Sequence changes in a nanobody designed against 7,8-dihydroneopterin aldolase

The target is 7,8-dihydroneopterin aldolase, an enzyme of folate biosynthesis, from an Acidobacteriota bacterium. The site comprises helical segments and nearby loops, with a mixture of charged, polar and nonpolar side chains. All structures and outcomes described here are computational predictions that have not been tested experimentally.

Target sequence: MTGEISVRGIRFHAFHGLTKLERKIGVRHRVDVDLVAPIGRAAESDRVEDTIDYRQVHDLVVKIGRENSFHLIETLAVRIARELLSTFSCERVRVAVQKETPVVDGIVDSVGVSVTLDRETT

Starting nanobody (VHH) sequence: EVQLVESGGGLVQTGDSLRLSCAASGSISSDYSMAWFRQAPGKQRELVARVSFTGFTIYADFAKVRFTISRDTAKQTVYLQMSSLRPEDTAVYYCAVQELLGEYWGQGTQVTVSS

Residues are numbered sequentially along each chain, not by an antibody scheme. In the starting binder's CDR1, Asp31 forms a salt bridge with target Arg82, and Ser33 hydrogen-bonds to the backbone of target Ser86. In CDR2, Ser52 and Thr54 hydrogen-bond to target Glu83, while Phe56 and Ile58 cover a surface that includes target Leu60 and Phe88. CDR3 meets the target through binder Gln98 and Leu100. This design is the first running best.

In trial 1, if Q98F is made, binding is predicted to be much poorer. Binder Gln98 hydrogen-bonds to the backbone of target Leu85 and Phe88 and rests against Ser86, whereas the variant cannot be placed reliably. A phenyl ring cannot make such bonds and may be too bulky and rigid for this spot.

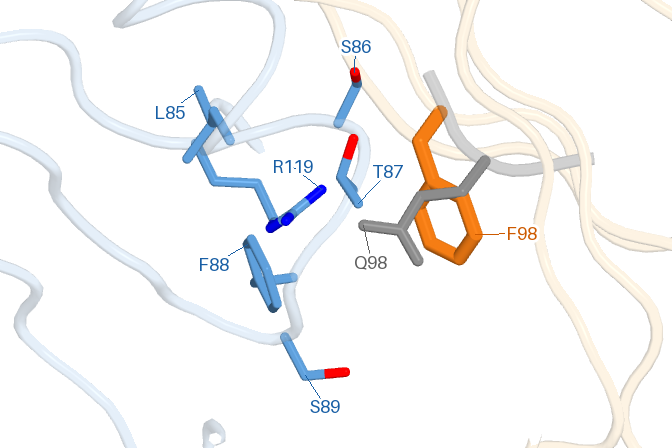
Q98F near target Leu85, Ser86 and Phe88, with the old side chain in gray, the new one in orange and target residues in blue. Each close-up shows one of several predicted models, with close polar atoms joined by dashes; the discussion ignores those that don't recur across predictions.

In trial 2, the L100Q mutation is predicted to compromise affinity. Binder Leu100 lies against target Arg82 and Leu85, and with glutamine the binding mode becomes uncertain. A polar amide is probably a poor partner for a leucine and the hydrocarbon stem of an arginine.

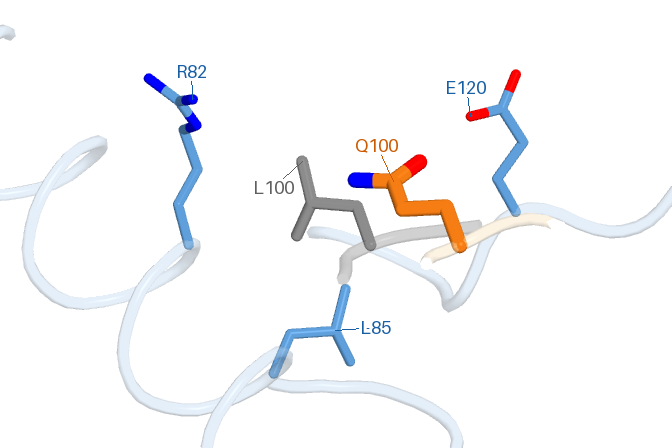
L100Q near target Arg82, Leu85 and Glu120.

In trial 3, the complex formed by the binder bearing Q98R is predicted to be tighter than with the running best. Binder Arg98 exchanges the glutamine's hydrogen bonds for one to the backbone of target Thr87 and extends along Ser86, Phe88 and Ser89. This broader fit to the loop seems to outweigh the nearby positive charge of target Arg119 and a lost contact between binder Leu100 and target Arg82. Q98R is carried forward.

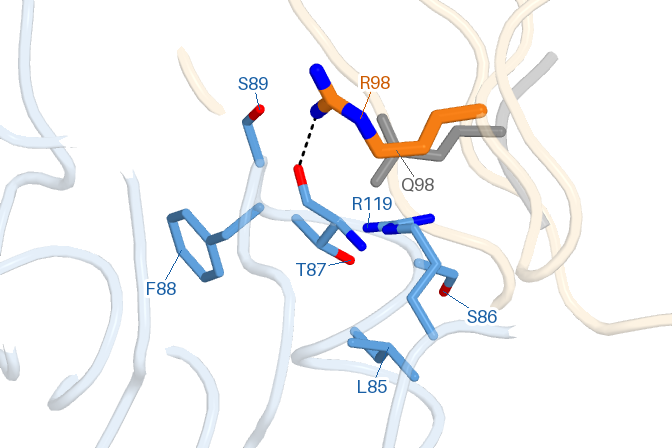
Q98R near target Ser86, Thr87, Phe88, Ser89 and Arg119.

In trial 4, if S52H/F56E/I58W is made, binding is expected to be much poorer. In the running best, Ser52 bonds to target Glu83, Phe56 lies on target Asp59, Leu60 and Lys63, and Ile58 meets target Gln56 and Phe88. The variant has no dependable placement. A carboxylate near target Asp59 or crowding by the larger rings could be responsible, but these effects cannot be separated.

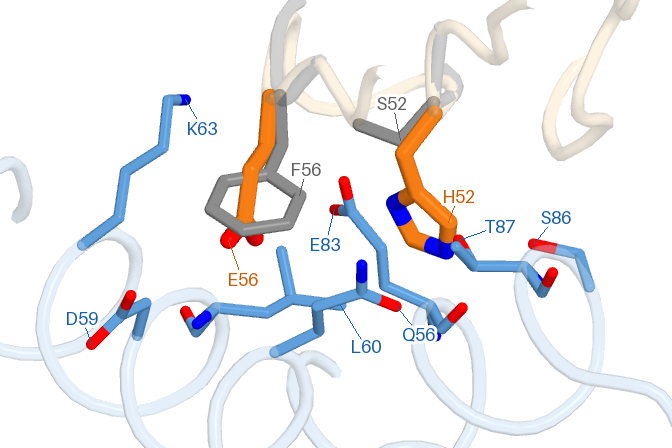
F56E and S52H near target Asp59, Leu60, Lys63 and Glu83, with the variant laid onto the earlier pose.

In trial 5, the Y32I/F53L/R98Y mutations severely compromise predicted affinity. Binder Tyr32 and Phe53 only graze target Ser86 and Glu83, respectively, while binder Arg98 is closely engaged with the loop. The new contacts are uncertain. The result resembles that of the aromatic ring in trial 1, although the other changes may contribute.

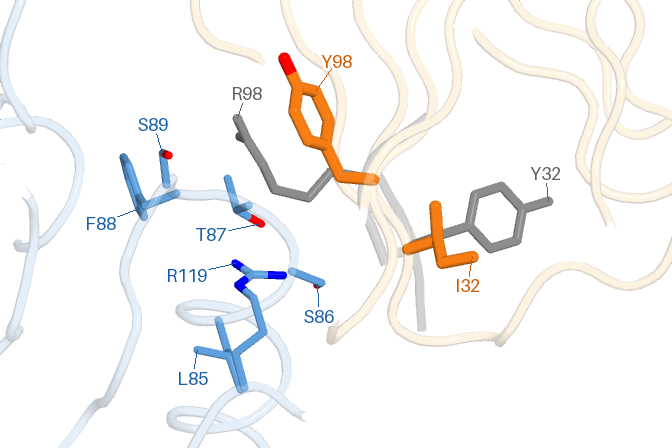
R98Y and Y32I near target Ser86, Phe88 and Arg119, with the variant laid onto the earlier pose.

In trial 6, the complex bearing Y32K/R98E/L101Y is modelled as far looser than with the running best. The changes replace binder Arg98 on the target loop, Leu101 against target Glu120 and Tyr32 at the edge of target Ser86, and no clear binding mode emerges. Any attraction between binder Glu98 and target Arg119 is evidently insufficient in this combination.

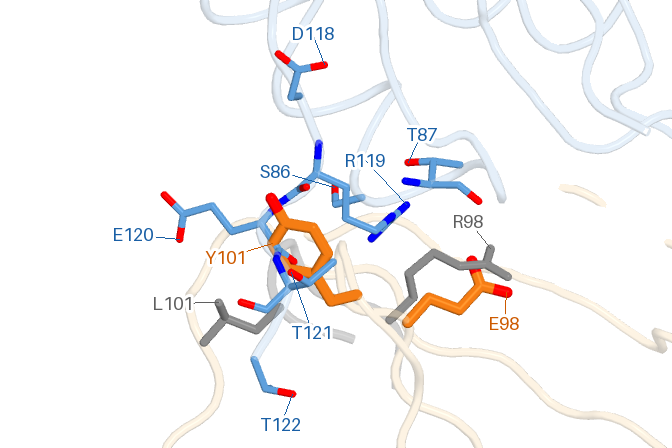
R98E and L101Y near target Ser86, Arg119 and Glu120, with the variant laid onto the earlier pose.

In trial 7, if L100I is made, binding is predicted to be comparable. Binder Leu100 contacts target Leu85, and isoleucine reaches both Leu85 and Arg82. Together with trial 2, this suggests that nonpolar character matters more here than the position of the branch. The running best retains leucine.

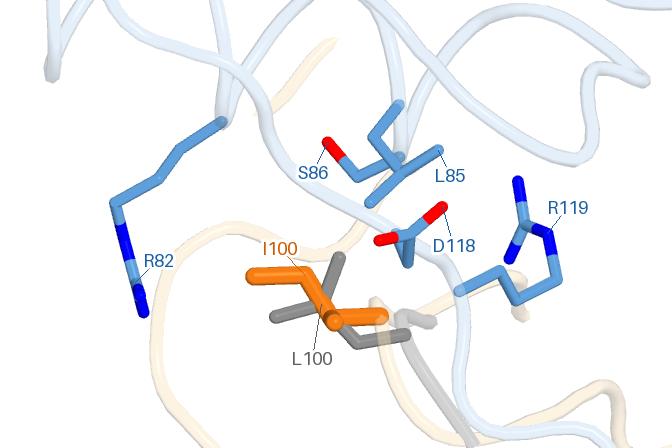
L100I near target Arg82 and Leu85.

In trial 8, the D31N/F56Y/I58V mutations are predicted to reduce affinity sharply. They remove the charge that pairs binder Asp31 with target Arg82, add a hydroxyl to the ring over target Leu60, and shorten the side chain facing target Gln56 and Phe88. Each change looks conservative, yet together they leave the binder without a well-defined position.

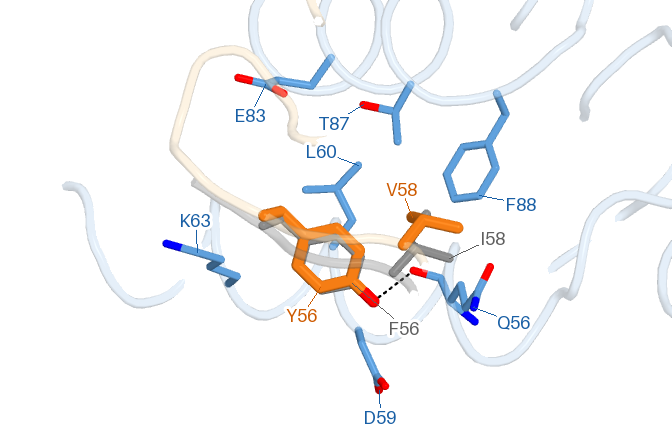
F56Y and I58V near target Gln56, Leu60, Lys63 and Phe88.

In trial 9, the complex bearing T54S is expected to be tighter than with the running best. Binder Ser54 keeps hydrogen bonding to target Glu83, through both side chain and backbone, but lacks the threonine's packing on Glu83 and its bonds to target Lys63. Elsewhere, binder Asp31 gains a salt bridge with target Arg79 while approaching the like-charged Glu83, and binder Ser52 shifts its packing from target Glu83 to Thr87. Binder Gln44 loses its bond to target Arg41, and binder Arg98 its packing on target Phe88. Removing a methyl group may let the loops settle, although these mixed contacts do not clearly explain the gain. T54S is carried forward.

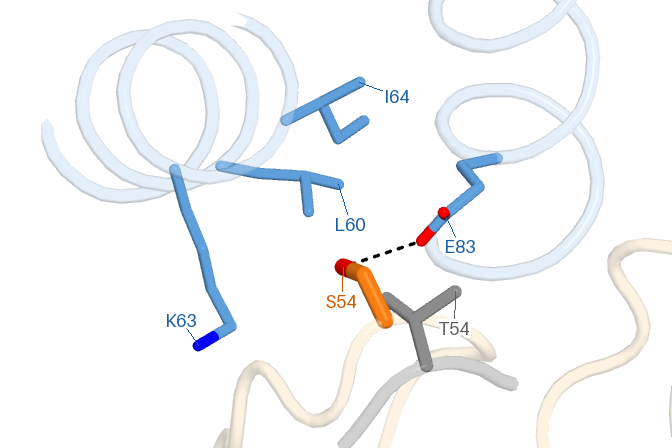
T54S near target Lys63 and Glu83.

In trial 10, if S33P is made, binding is predicted to be far poorer. Binder Ser33 hydrogen-bonds to the backbone of target Ser86, whereas Pro33 rests on target Thr87 and the binder docks differently. Proline has no hydrogen-bond donor and restricts the backbone, either of which could upset the original arrangement.

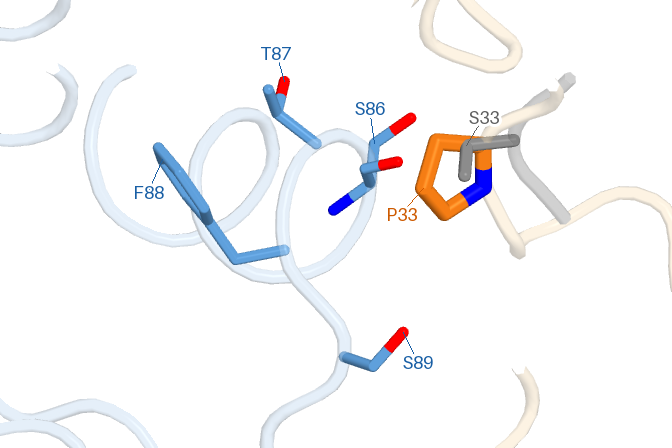
S33P near target Ser86 and Thr87, with the old binder laid onto the new pose.

In trial 11, the S52I/S54R/I58N mutations greatly lower computed affinity. Both binder serines lose the hydroxyls that engage target Glu83, and a polar amide replaces the isoleucine against target Gln56 and Phe88. The resulting geometry is unreliable, but lost hydrogen bonds, added bulk and poorer nonpolar contact are all plausible causes.

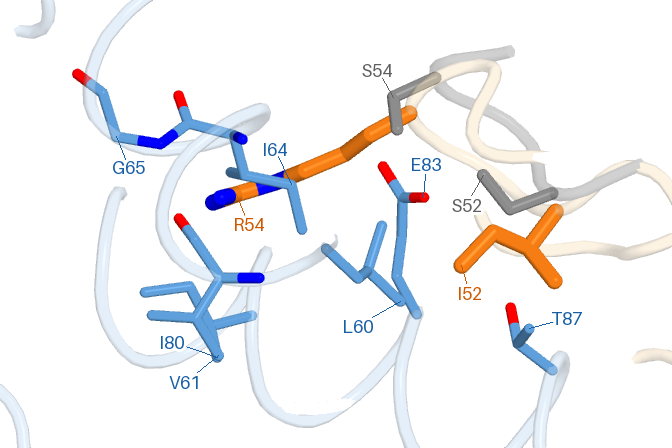
S54R and S52I near target Leu60, Glu83 and Thr87, with the variant laid onto the earlier pose.

In trial 12, the complex bearing F53K/S54N/F56K is predicted to be much looser than with the running best. Beforehand, binder Phe53 and Ser54 contact target Glu83, and binder Phe56 spreads over target Gln56, Asp59, Leu60 and Lys63. The variant finds no convincing fit despite the acidic residues nearby, perhaps partly because lysine cannot reproduce a broad aromatic face.

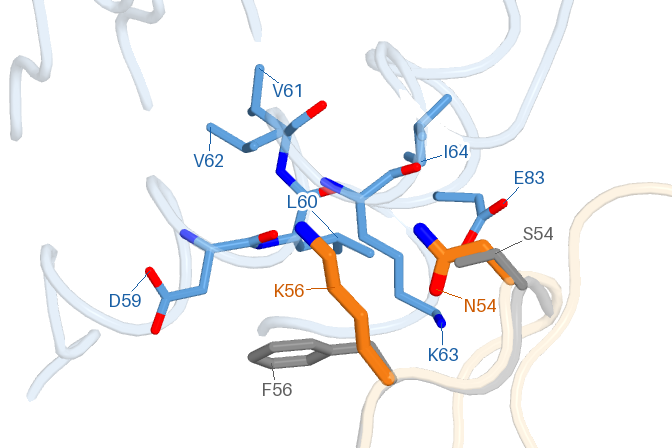
F56K and S54N near target Asp59, Leu60, Lys63 and Glu83, with the variant laid onto the earlier pose.

In trial 13, if S30D/S52G/F56P is made, binding is expected to be much poorer. Binder Ser30 only brushes target Arg82, but the other changes remove a hydroxyl bonded to target Glu83 and the ring covering target Leu60. Glycine and proline may also disturb the shape of CDR2, though the new contacts cannot be assigned.

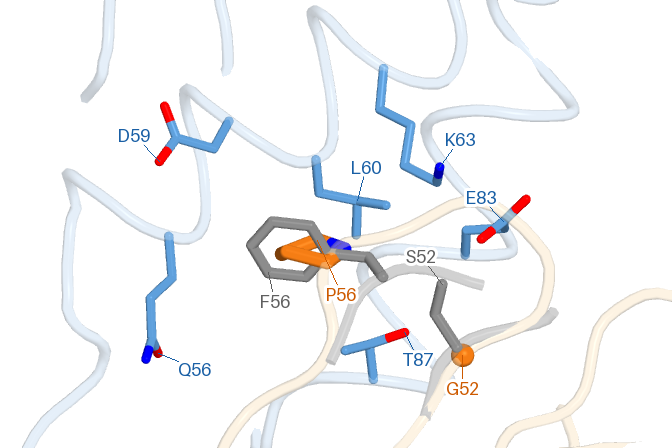
F56P and S52G near target Leu60, Lys63 and Glu83, with the variant laid onto the earlier pose.

In trial 14, the F53V/E99D/L101V mutations are predicted to boost affinity. Binder Val53 lies against target Glu83 as phenylalanine did. Binder Asp99 makes a backbone hydrogen bond to target Arg119, which glutamate scarcely reached, while binder Val101 gives up the leucine's contact with target Thr122 and only skims Arg119 and Glu120. Binder Ser30 gains a bond to target Arg82, Ser52 regains packing on target Glu83, and the Ser54 backbone bonds to target Lys63. Binder Asp31 moves clear of target Glu83 but loses its backbone bond to Ser86, and binder Arg98 loses a bond to target Ser89. No single change can be credited, and all three are carried forward.

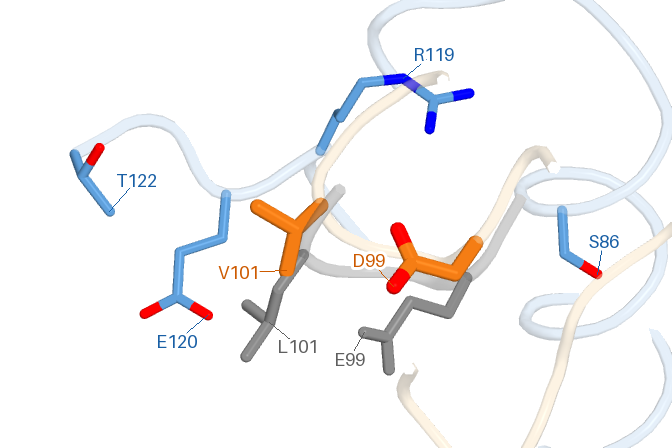
E99D and L101V near target Arg119, Glu120 and Thr122.

In trial 15, the complex bearing Y32L is modelled as looser than with the running best. Binder Tyr32 makes only marginal contact with target Ser86, and leucine makes no persistent contact. The bonds from binder Ser30 to target Arg82 and from binder Ser54 to target Lys63 disappear, although binder Asp31 regains its bond to target Ser86. The tyrosine may therefore act indirectly by supporting the binding loops.

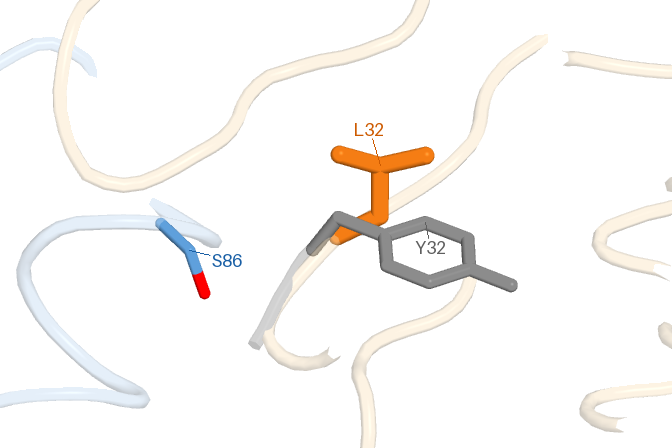
Y32L near target Ser86.

In trial 16, if S33T/R50Q/V53K is made, binding is predicted to be poorer. Binder Thr33 preserves the bond to the target Ser86 backbone, and binder Gln50 bonds to the backbone of target Thr87, where arginine packed. Binder Lys53 loses the valine's contact with target Glu83 and approaches the positively charged target Arg79. That repulsion may contribute, as may the lost contacts of binder Ser30 with target Arg82 and binder Ser52 with target Thr87.

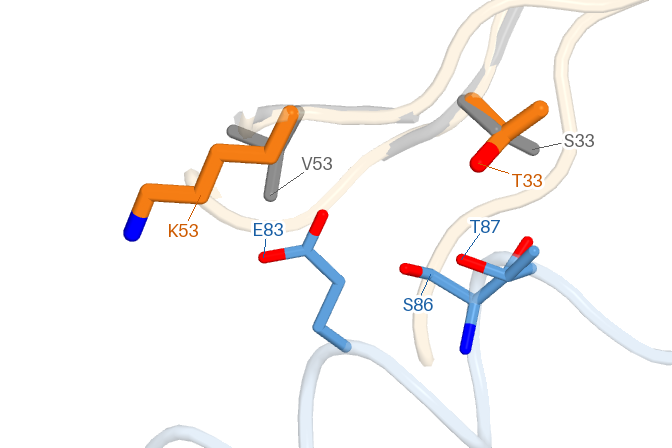
S33T and V53K near target Glu83, Ser86 and Thr87.

In trial 17, the R98L mutation is predicted to spare affinity. Binder Leu98 lies against target Ser86, Thr87 and Phe88, giving up the arginine's bond to Thr87 but also avoiding its like-charge encounter with target Arg119. Binder Ser33 gains a backbone-to-backbone bond with target Ser86. Packing by a nonaromatic chain thus appears to matter more than positive charge. The running best retains arginine.

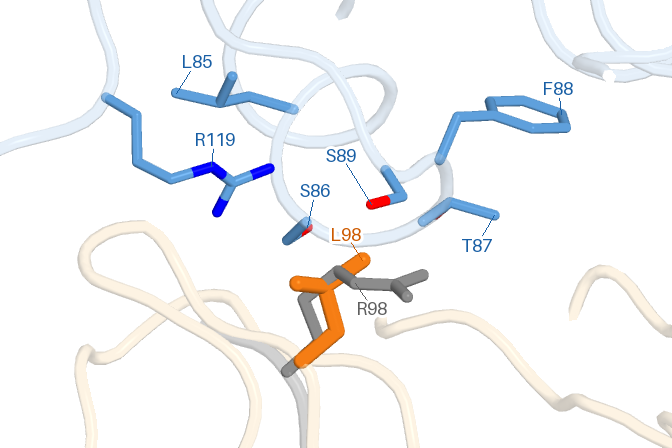
R98L near target Ser86, Thr87, Phe88 and Arg119.

The overall best design is that of trial 14, which carries F53V/T54S/Q98R/E99D/L101V. It is predicted to bind far better than the starting design, and its interface is modelled with confidence.

Final sequence: EVQLVESGGGLVQTGDSLRLSCAASGSISSDYSMAWFRQAPGKQRELVARVSVSGFTIYADFAKVRFTISRDTAKQTVYLQMSSLRPEDTAVYYCAVRDLVGEYWGQGTQVTVSS

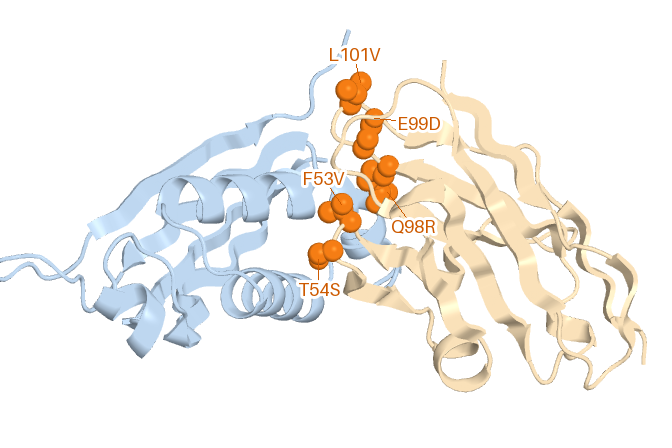
The final complex, with the target in pale blue, the binder in pale orange and side chains that differ from the start as orange spheres.

For this target, the predictions favor small hydroxyl side chains at binder positions 52 and 54 to engage target Glu83, with serine preferred to threonine at 54, and a hydroxyl at 33 for the backbone of target Ser86. They favor arginine or leucine at binder position 98, along the target loop around Phe88, and leucine or isoleucine at 100, against target Leu85. Binder Tyr32 is preferred to leucine despite its slight contact. The best design also keeps Asp31 paired with target Arg82, and Phe56 and Ile58 over target Leu60 and Phe88, although these binder positions are changed only in combinations. The predictions argue against proline at binder position 33, phenylalanine at 98 and glutamine at 100 and, less certainly, against positive charge at 53 or replacing several of the CDR2 contacts at 52, 54, 56 and 58 at once.